The target is the heme-degrading monooxygenase HmoA from Actinomycetes.

Target sequence: MALEIALIDVVAGQEEAFEAAYREARRQLTAAGALSIRMTRGIETPTRFVLLVEWDSVETHEAFRAGEGFPIWRGLIGPHFANAPHVEHFNDVEG

Starting nanobody, numbered sequentially along the chain: QVQLQESGGGLVQAGGSLRLSCAASGNSDSFSLMGWYRQAPGKEREFVAAIWSSGRTVYADSVKGRFTISRDNAKNTVYLQMNSLKPEDTAVYYCASIEYGYWGQGTQVTVSS

Backbone model:
Amino acid sequence: MALEIALIDVVAGQEEAFEAAYREARRQLTAAGALSIRMTRGIETPTRFVLLVEWDSVETHEAFRAGEGFPIWRGLIGPHFANAPHVEHFNDVEG
Amino acid sequence: QVQLQESGGGLVQAGGSLRLSCAASGNSDSFSLMGWYRQAPGKEREFVAAIWSSGRTVYADSVKGRFTISRDNAKNTVYLQMNSLKPEDTAVYYCASIEYGYWGQGTQVTVSS
């Protein structure tokens, strides 16, 4: 089980369009085996978003990035990026 | 620090062909997954085709069999050969570094009936 965190800065003024694009695009993550998907918008910095996706492994996320769904996902949300997203994976800390 | 420049767009009659080019410059680490997207007036940008540095390709269903994406890694250039063009292919075509989210400014393709 691995948690993907993607930090996404969106072009100022395009936040709502980004959110709408995400709602359409998220089916690509579900189809690729995402166990849970949460998109969050910054309170202090409303142009900053954090996507949280749970995968059964980093390998499953890498398979999505190598598959046909990834260009579709990026084509919908990518036009709104102010810069390249920062992406990392995390394990749970129990307790 | 990454620049993508499309060329080759124009006006063509239905059934015709065009070849688009995308010259990429800057940090070559950003060029592992390149592709073409298109946006018609009043519509969302849609995926057309992608190509990995390995040569592996993927196409949108609407263009399979008519469009071919290719790349020349030595020149950092990606091509889109568009055959059997239809009026519904009319759009601005954008080159993209897909993984990193870099986009060109687009080239207009207009297919008349």

All structures here are modeled, so every effect on binding is a prediction rather than a measurement.

## Step 1: Trp52

The binder's Trp52, in CDR2, rests against the target's Ala66. What follows from changing tryptophan 52 to aspartate?

The calculation disfavors it and finds no reliable binding pose. A small, charged side chain probably cannot replace the broad surface of the ring.

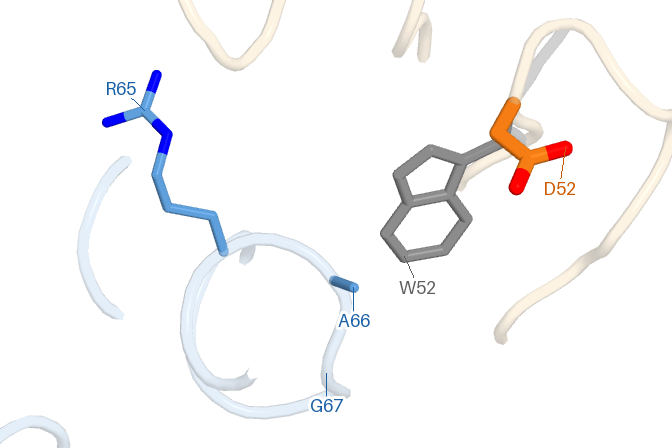
Tryptophan 52 to aspartate near target Arg65, Ala66 and Gly67, with the old side chain gray, the new one orange and target residues blue. Here and below, any dashes link polar atoms that lie close in one sampled model; a bond that most other predictions lack is treated as absent in the text.

## Step 2: Ala50

Ala50, also in CDR2, touches the target's Pro71. How does alanine 50 to isoleucine fare?

It brings a large predicted loss. The model cannot place the binder with confidence, perhaps because isoleucine crowds a tight space.

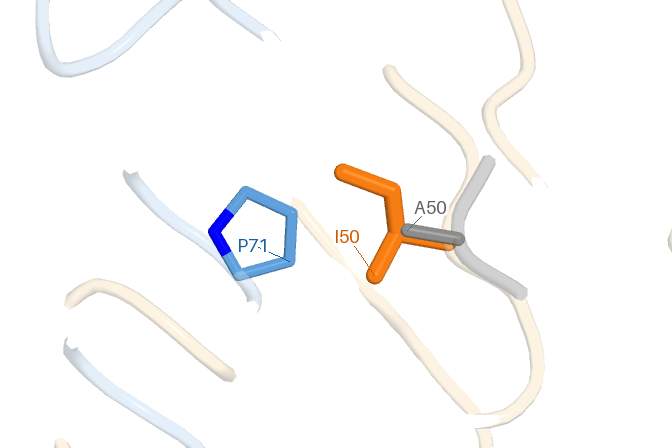
Alanine 50 to isoleucine beside target Pro71.

## Step 3: Leu33

In CDR1, Leu33 lies against the target's Phe70. What does leucine 33 to valine do?

The prediction hardly moves, and leucine stays. Valine makes no steady target contact, but the binder's Glu99 picks up Phe70, which may compensate.

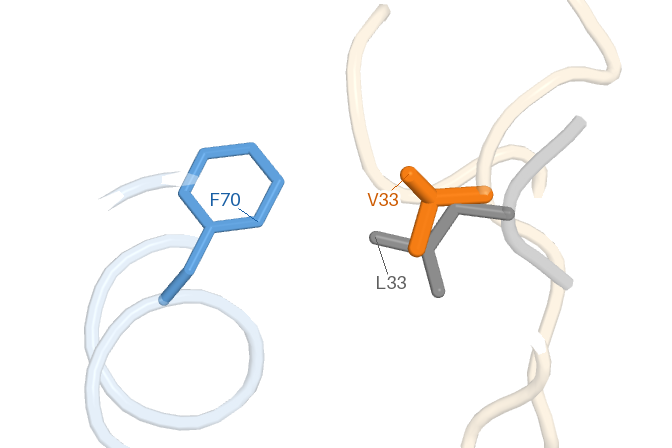
Leucine 33 to valine near target Phe70.

## Step 4: Ala50

What if the binder's contact with target Pro71 is altered by changing alanine 50 to proline?

The calculation is indifferent, so alanine remains. Proline still meets Pro71, although the binder's Phe47 and Ile98 lose touch with it. This compact ring appears tolerable.

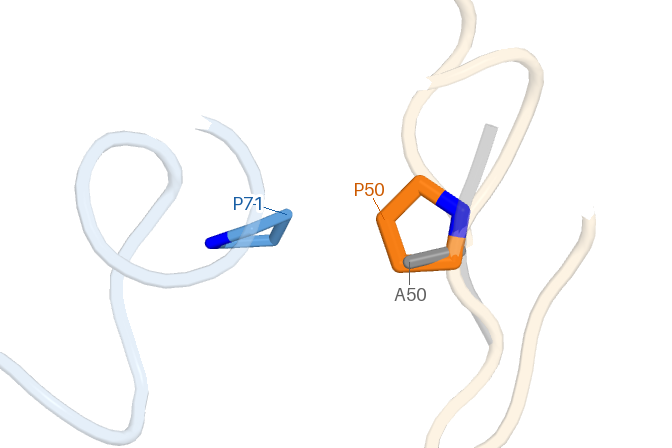
Alanine 50 to proline beside target Pro71.

## Step 5: Ala50

And alanine 50 to valine, facing the same target proline?

Again there is no clear predicted change, and the parent sequence stands. Valine keeps the Pro71 contact, and the binder's Ile98 gains a backbone hydrogen bond to target Arg74, while Phe47, Ile98 and Glu99 each lose some packing. The room here seems to run out between valine and isoleucine.

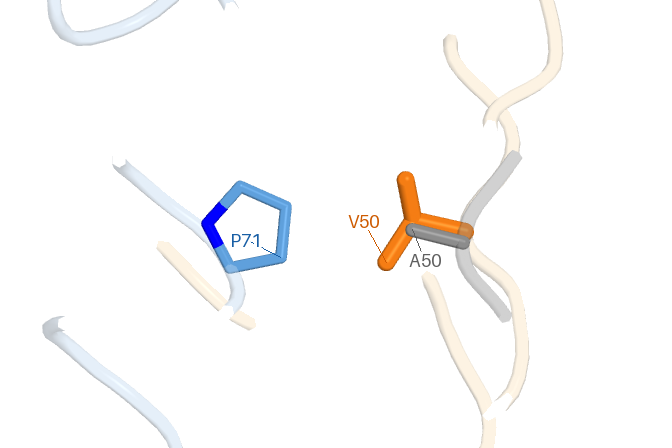
Alanine 50 to valine beside target Pro71.

## Step 6: Ile98

Ile98, in CDR3, nestles against target Phe70, Pro71 and Arg74. What comes of isoleucine 98 to phenylalanine?

The result is a predicted tie, and isoleucine stays. Phenylalanine trades Phe70 for Gly75 and adds a backbone hydrogen bond to Arg74, while the binder's Glu99 stops packing against target Arg65. These shifts may cancel out.

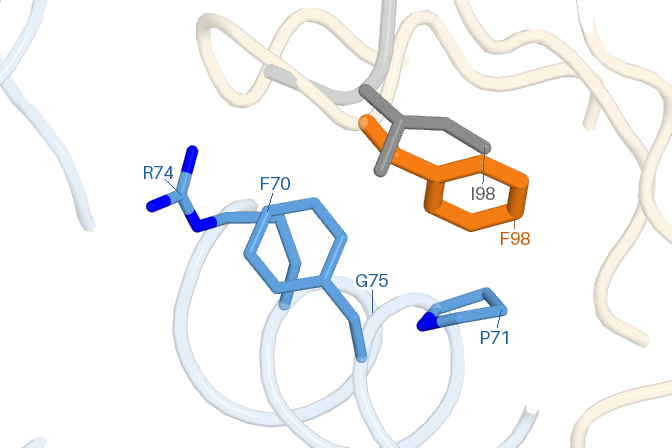
Isoleucine 98 to phenylalanine among target Phe70, Pro71, Arg74 and Gly75.

## Step 7: Gly101

Gly101, in CDR3, has no consistent contact with the target. How does glycine 101 to proline compare?

This is a predicted gain, and it joins the parent sequence. Proline reaches target Gly78 and Phe81, and the binder's Ile98 forms a backbone hydrogen bond to Arg74, though Glu99 loses its packing on Arg65. Proline likely supplies nonpolar surface while stiffening the loop.

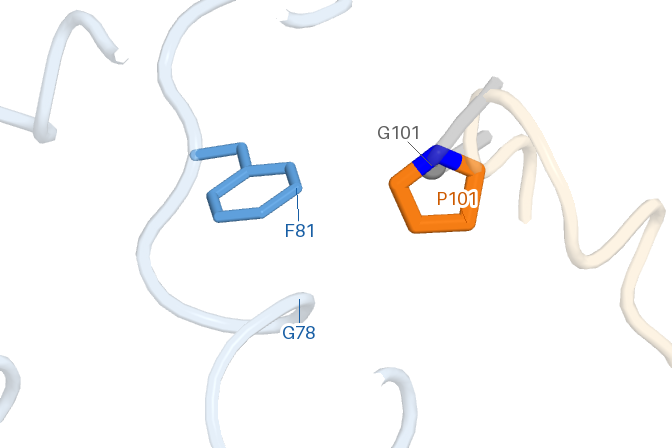
Glycine 101 to proline beside target Gly78 and Phe81.

## Step 8: Tyr100

The neighboring Tyr100 only grazes target Phe81, Asn83, Ala84 and Pro85. What happens with tyrosine 100 to asparagine?

The calculation favors it, so it is carried forward with Pro101. Asparagine just brushes Phe81, Ala84 and Pro85, and the binder's Trp52 adds a contact with Gly67. These small differences do not clearly explain the gain.

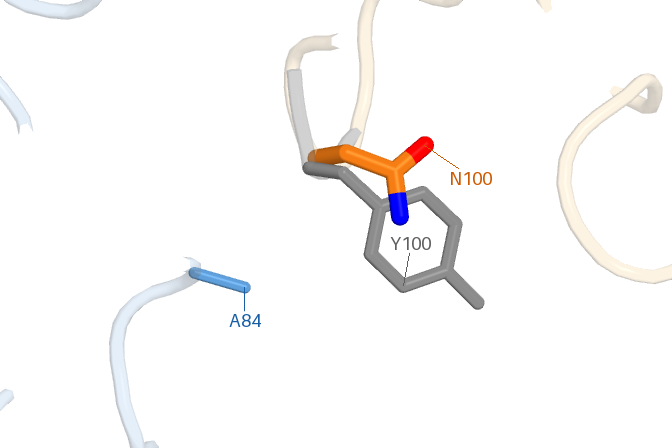
Tyrosine 100 to asparagine near target Ala84.

## Step 9: Trp52

Trp52 now covers target Ala66 and Gly67. What is the effect of tryptophan 52 to leucine?

By the model, this design is much less likely to bind. No dependable pose emerges. With aspartate also disfavored, the position seems to need a large, flat ring rather than hydrophobicity alone.

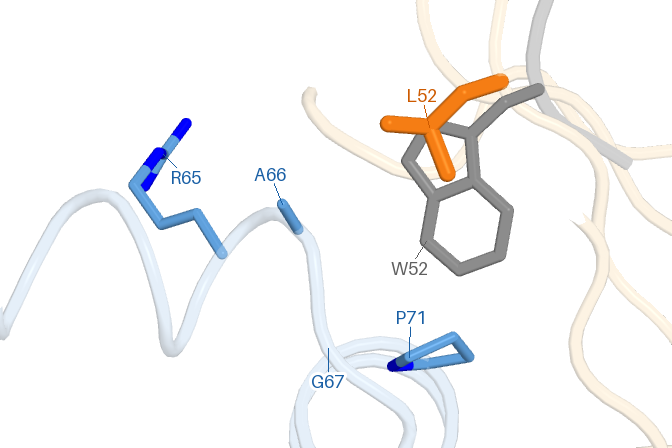
Tryptophan 52 to leucine near target Arg65, Ala66, Gly67 and Pro71.

## Step 10: Arg56

Arg56, in CDR2, hydrogen-bonds to the backbone of target Ala66. How does arginine 56 to tryptophan turn out?

A predicted loss follows. Tryptophan lies against Gly67 and Glu68 but gives up the hydrogen bond, which the new packing apparently does not repay.

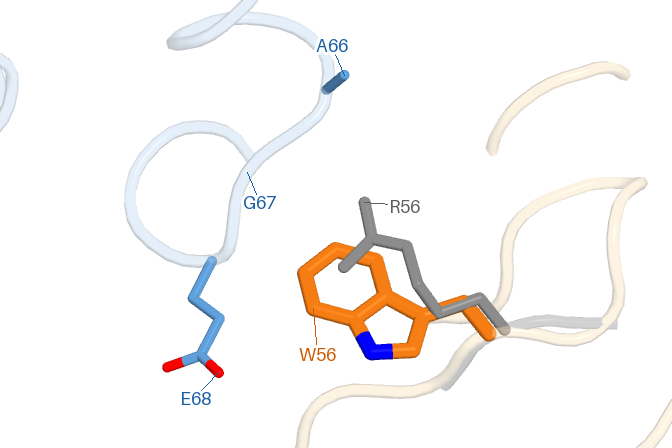
Arginine 56 to tryptophan near target Ala66, Gly67 and Glu68.

## Step 11: Glu99

Glu99, in CDR3, began with a salt bridge to target Arg65. In the current parent it touches Phe70 and bonds to Arg74 through its own backbone. What about glutamate 99 to tyrosine?

The model makes this design more likely to bind, and Tyr99 enters the parent sequence. Tyrosine keeps both interactions, packs against Arg65 and hydrogen-bonds to that residue's backbone. Its ring probably bridges Arg65 and Phe70 while positioning the hydroxyl for the bond.

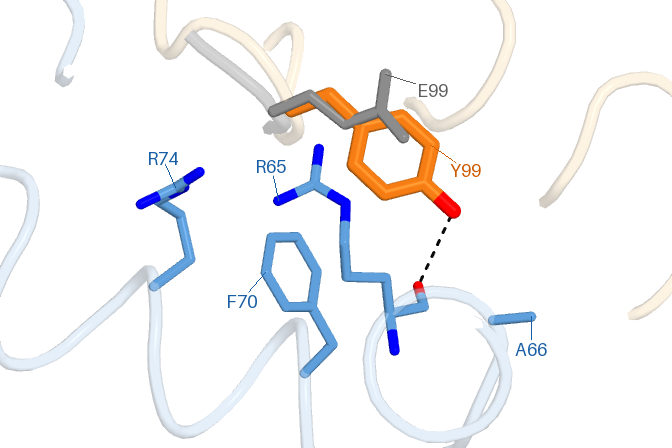
Glutamate 99 to tyrosine among target Arg65, Ala66, Phe70 and Arg74.

## Step 12: Tyr99

Tyr99 thus engages target Arg65, Phe70 and Arg74. Where does tyrosine 99 to asparagine lead?

It is strongly disfavored by the calculation. Only the backbone bond to Arg74 survives, suggesting that asparagine is too short to span the site.

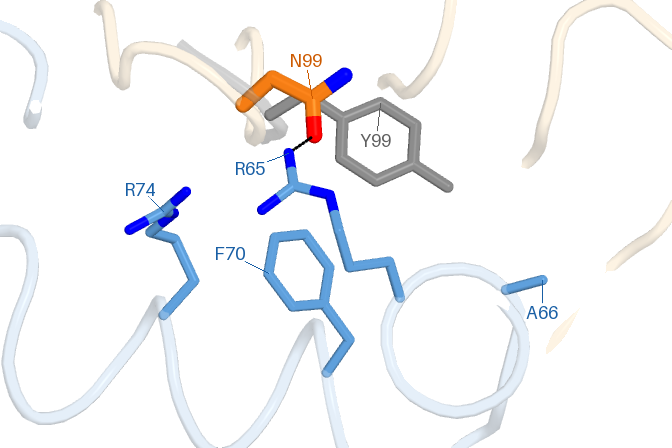
Tyrosine 99 to asparagine near target Arg65, Ala66, Phe70 and Arg74.

## Step 13: Tyr99

With the same three target contacts at stake, how does tyrosine 99 to histidine do?

The predicted loss is large. Histidine touches Phe70 and hydrogen-bonds to Arg65, but the packing on Arg65, the bond to its backbone and the bond to Arg74 all disappear. The smaller ring likely lacks tyrosine's reach.

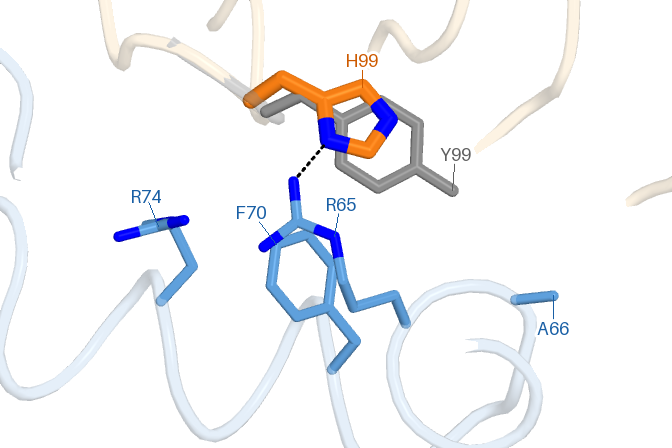
Tyrosine 99 to histidine near target Arg65, Ala66, Phe70 and Arg74.

## Step 14: Ile98

Ile98 contacts target Phe70, Pro71 and Arg74, and its backbone bonds to Arg74. What does isoleucine 98 to glutamine bring?

The design becomes far less likely to bind, by the model. Its pose is uncertain, plausibly because a polar amide suits this largely nonpolar patch poorly.

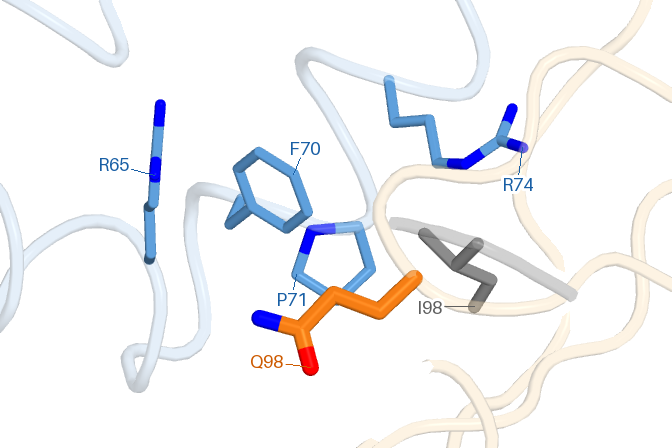
Isoleucine 98 to glutamine near target Arg65, Phe70, Pro71 and Arg74.

## Step 15: Tyr99

Tyr99 packs against target Arg65 and Phe70 and bonds to the Arg65 backbone. What results from tyrosine 99 to phenylalanine?

This substitution is disfavored by the calculation, though less than asparagine or histidine. Phenylalanine preserves the packing and the backbone bond to Arg74, losing only the bond to Arg65. Both ring and hydroxyl therefore appear to contribute.

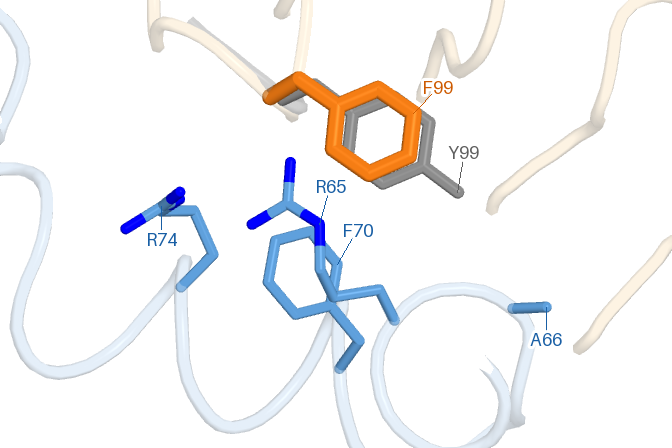
Tyrosine 99 to phenylalanine near target Arg65, Ala66, Phe70 and Arg74.

## Step 16: Ile98

Ile98 sits against target Phe70, Pro71 and Arg74. How is isoleucine 98 to aspartate received?

The calculation heavily disfavors it. No convincing pose forms, despite the positive arginine nearby. Burying a charge against Phe70 and Pro71 probably costs too much.

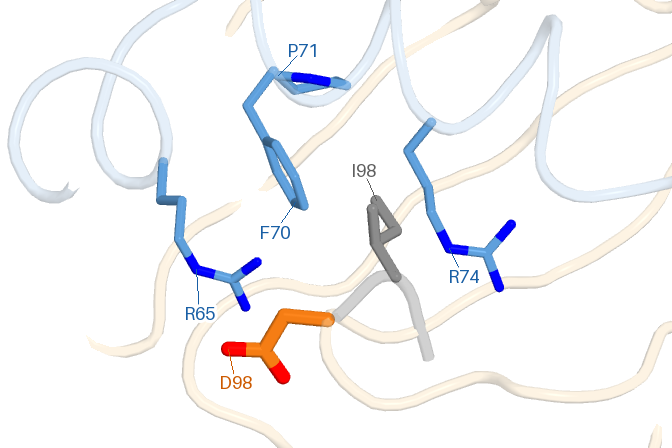
Isoleucine 98 to aspartate near target Arg65, Phe70, Pro71 and Arg74.

## Step 17: Leu33

Leu33 still touches target Phe70. What happens on changing leucine 33 to isoleucine?

The outcome is a steep predicted loss. Isoleucine keeps the Phe70 contact, but the binder's Tyr99 now bonds to Arg65 without engaging its backbone. That shift may matter, though it hardly explains so large a drop. Valine, similarly branched, was neutral in an earlier parent that lacked Tyr99.

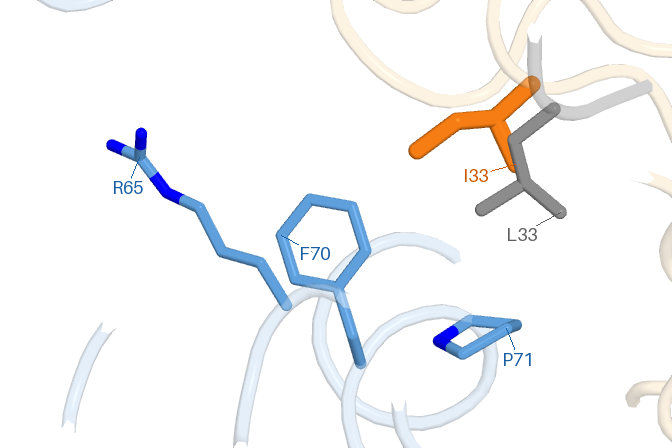
Leucine 33 to isoleucine near target Arg65, Phe70 and Pro71.

## Step 18: Tyr99

The Tyr99 side chain spans target Arg65 and Phe70. What does the model make of tyrosine 99 to alanine?

It predicts a large loss. Alanine retains just the backbone bond to Arg74, which is apparently insufficient without the side-chain contacts.

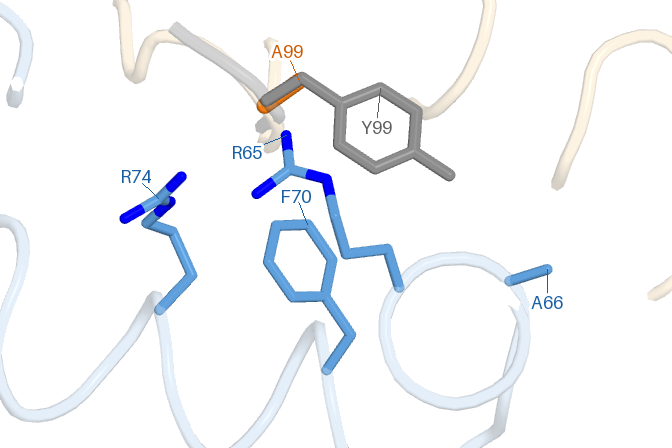
Tyrosine 99 to alanine near target Arg65, Ala66, Phe70 and Arg74.

## What the target wants

The best design combines glycine 101 to proline, tyrosine 100 to asparagine and glutamate 99 to tyrosine. By the model, it is far more likely to bind than the starting nanobody, and its interface is confidently predicted.

Final sequence: QVQLQESGGGLVQAGGSLRLSCAASGNSDSFSLMGWYRQAPGKEREFVAAIWSSGRTVYADSVKGRFTISRDNAKNTVYLQMNSLKPEDTAVYYCASIYNPYWGQGTQVTVSS

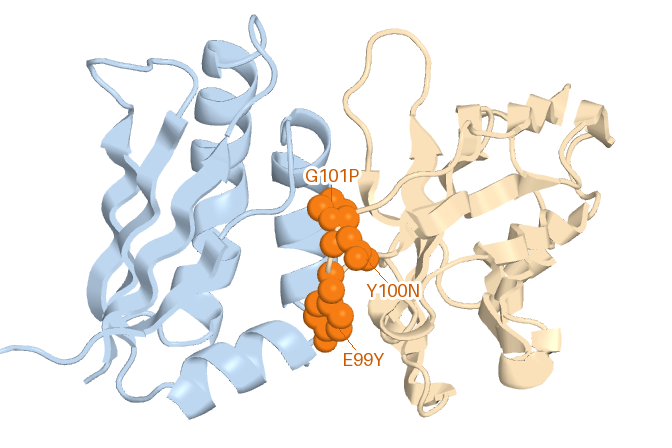
The final complex, with the target pale blue, the binder pale orange and side chains that differ from the start shown as orange spheres.

The predictions favor nonpolar cover for the target's helical Phe70 and Pro71, flanked by hydrogen bonds involving backbone atoms. In CDR3, that means a hydrophobic residue at 98 and tyrosine at 99, whose ring and hydroxyl engage target Arg65. Asparagine is preferred to tyrosine at 100, and proline at 101 finally rests against target Arg74 and Phe81.

Elsewhere, the calculation favors keeping the binder's Trp52 and Arg56 at target Ala66, Leu33 at Phe70, and a compact residue at 50 against Pro71. The binder's Tyr37, Phe47, Val58 and Trp103 also make contact but were never varied.

The substitutions to avoid, on these predictions, are polar or charged residues at 98, smaller ones at 52 or 99, tryptophan at 56, and isoleucine at 33 or 50.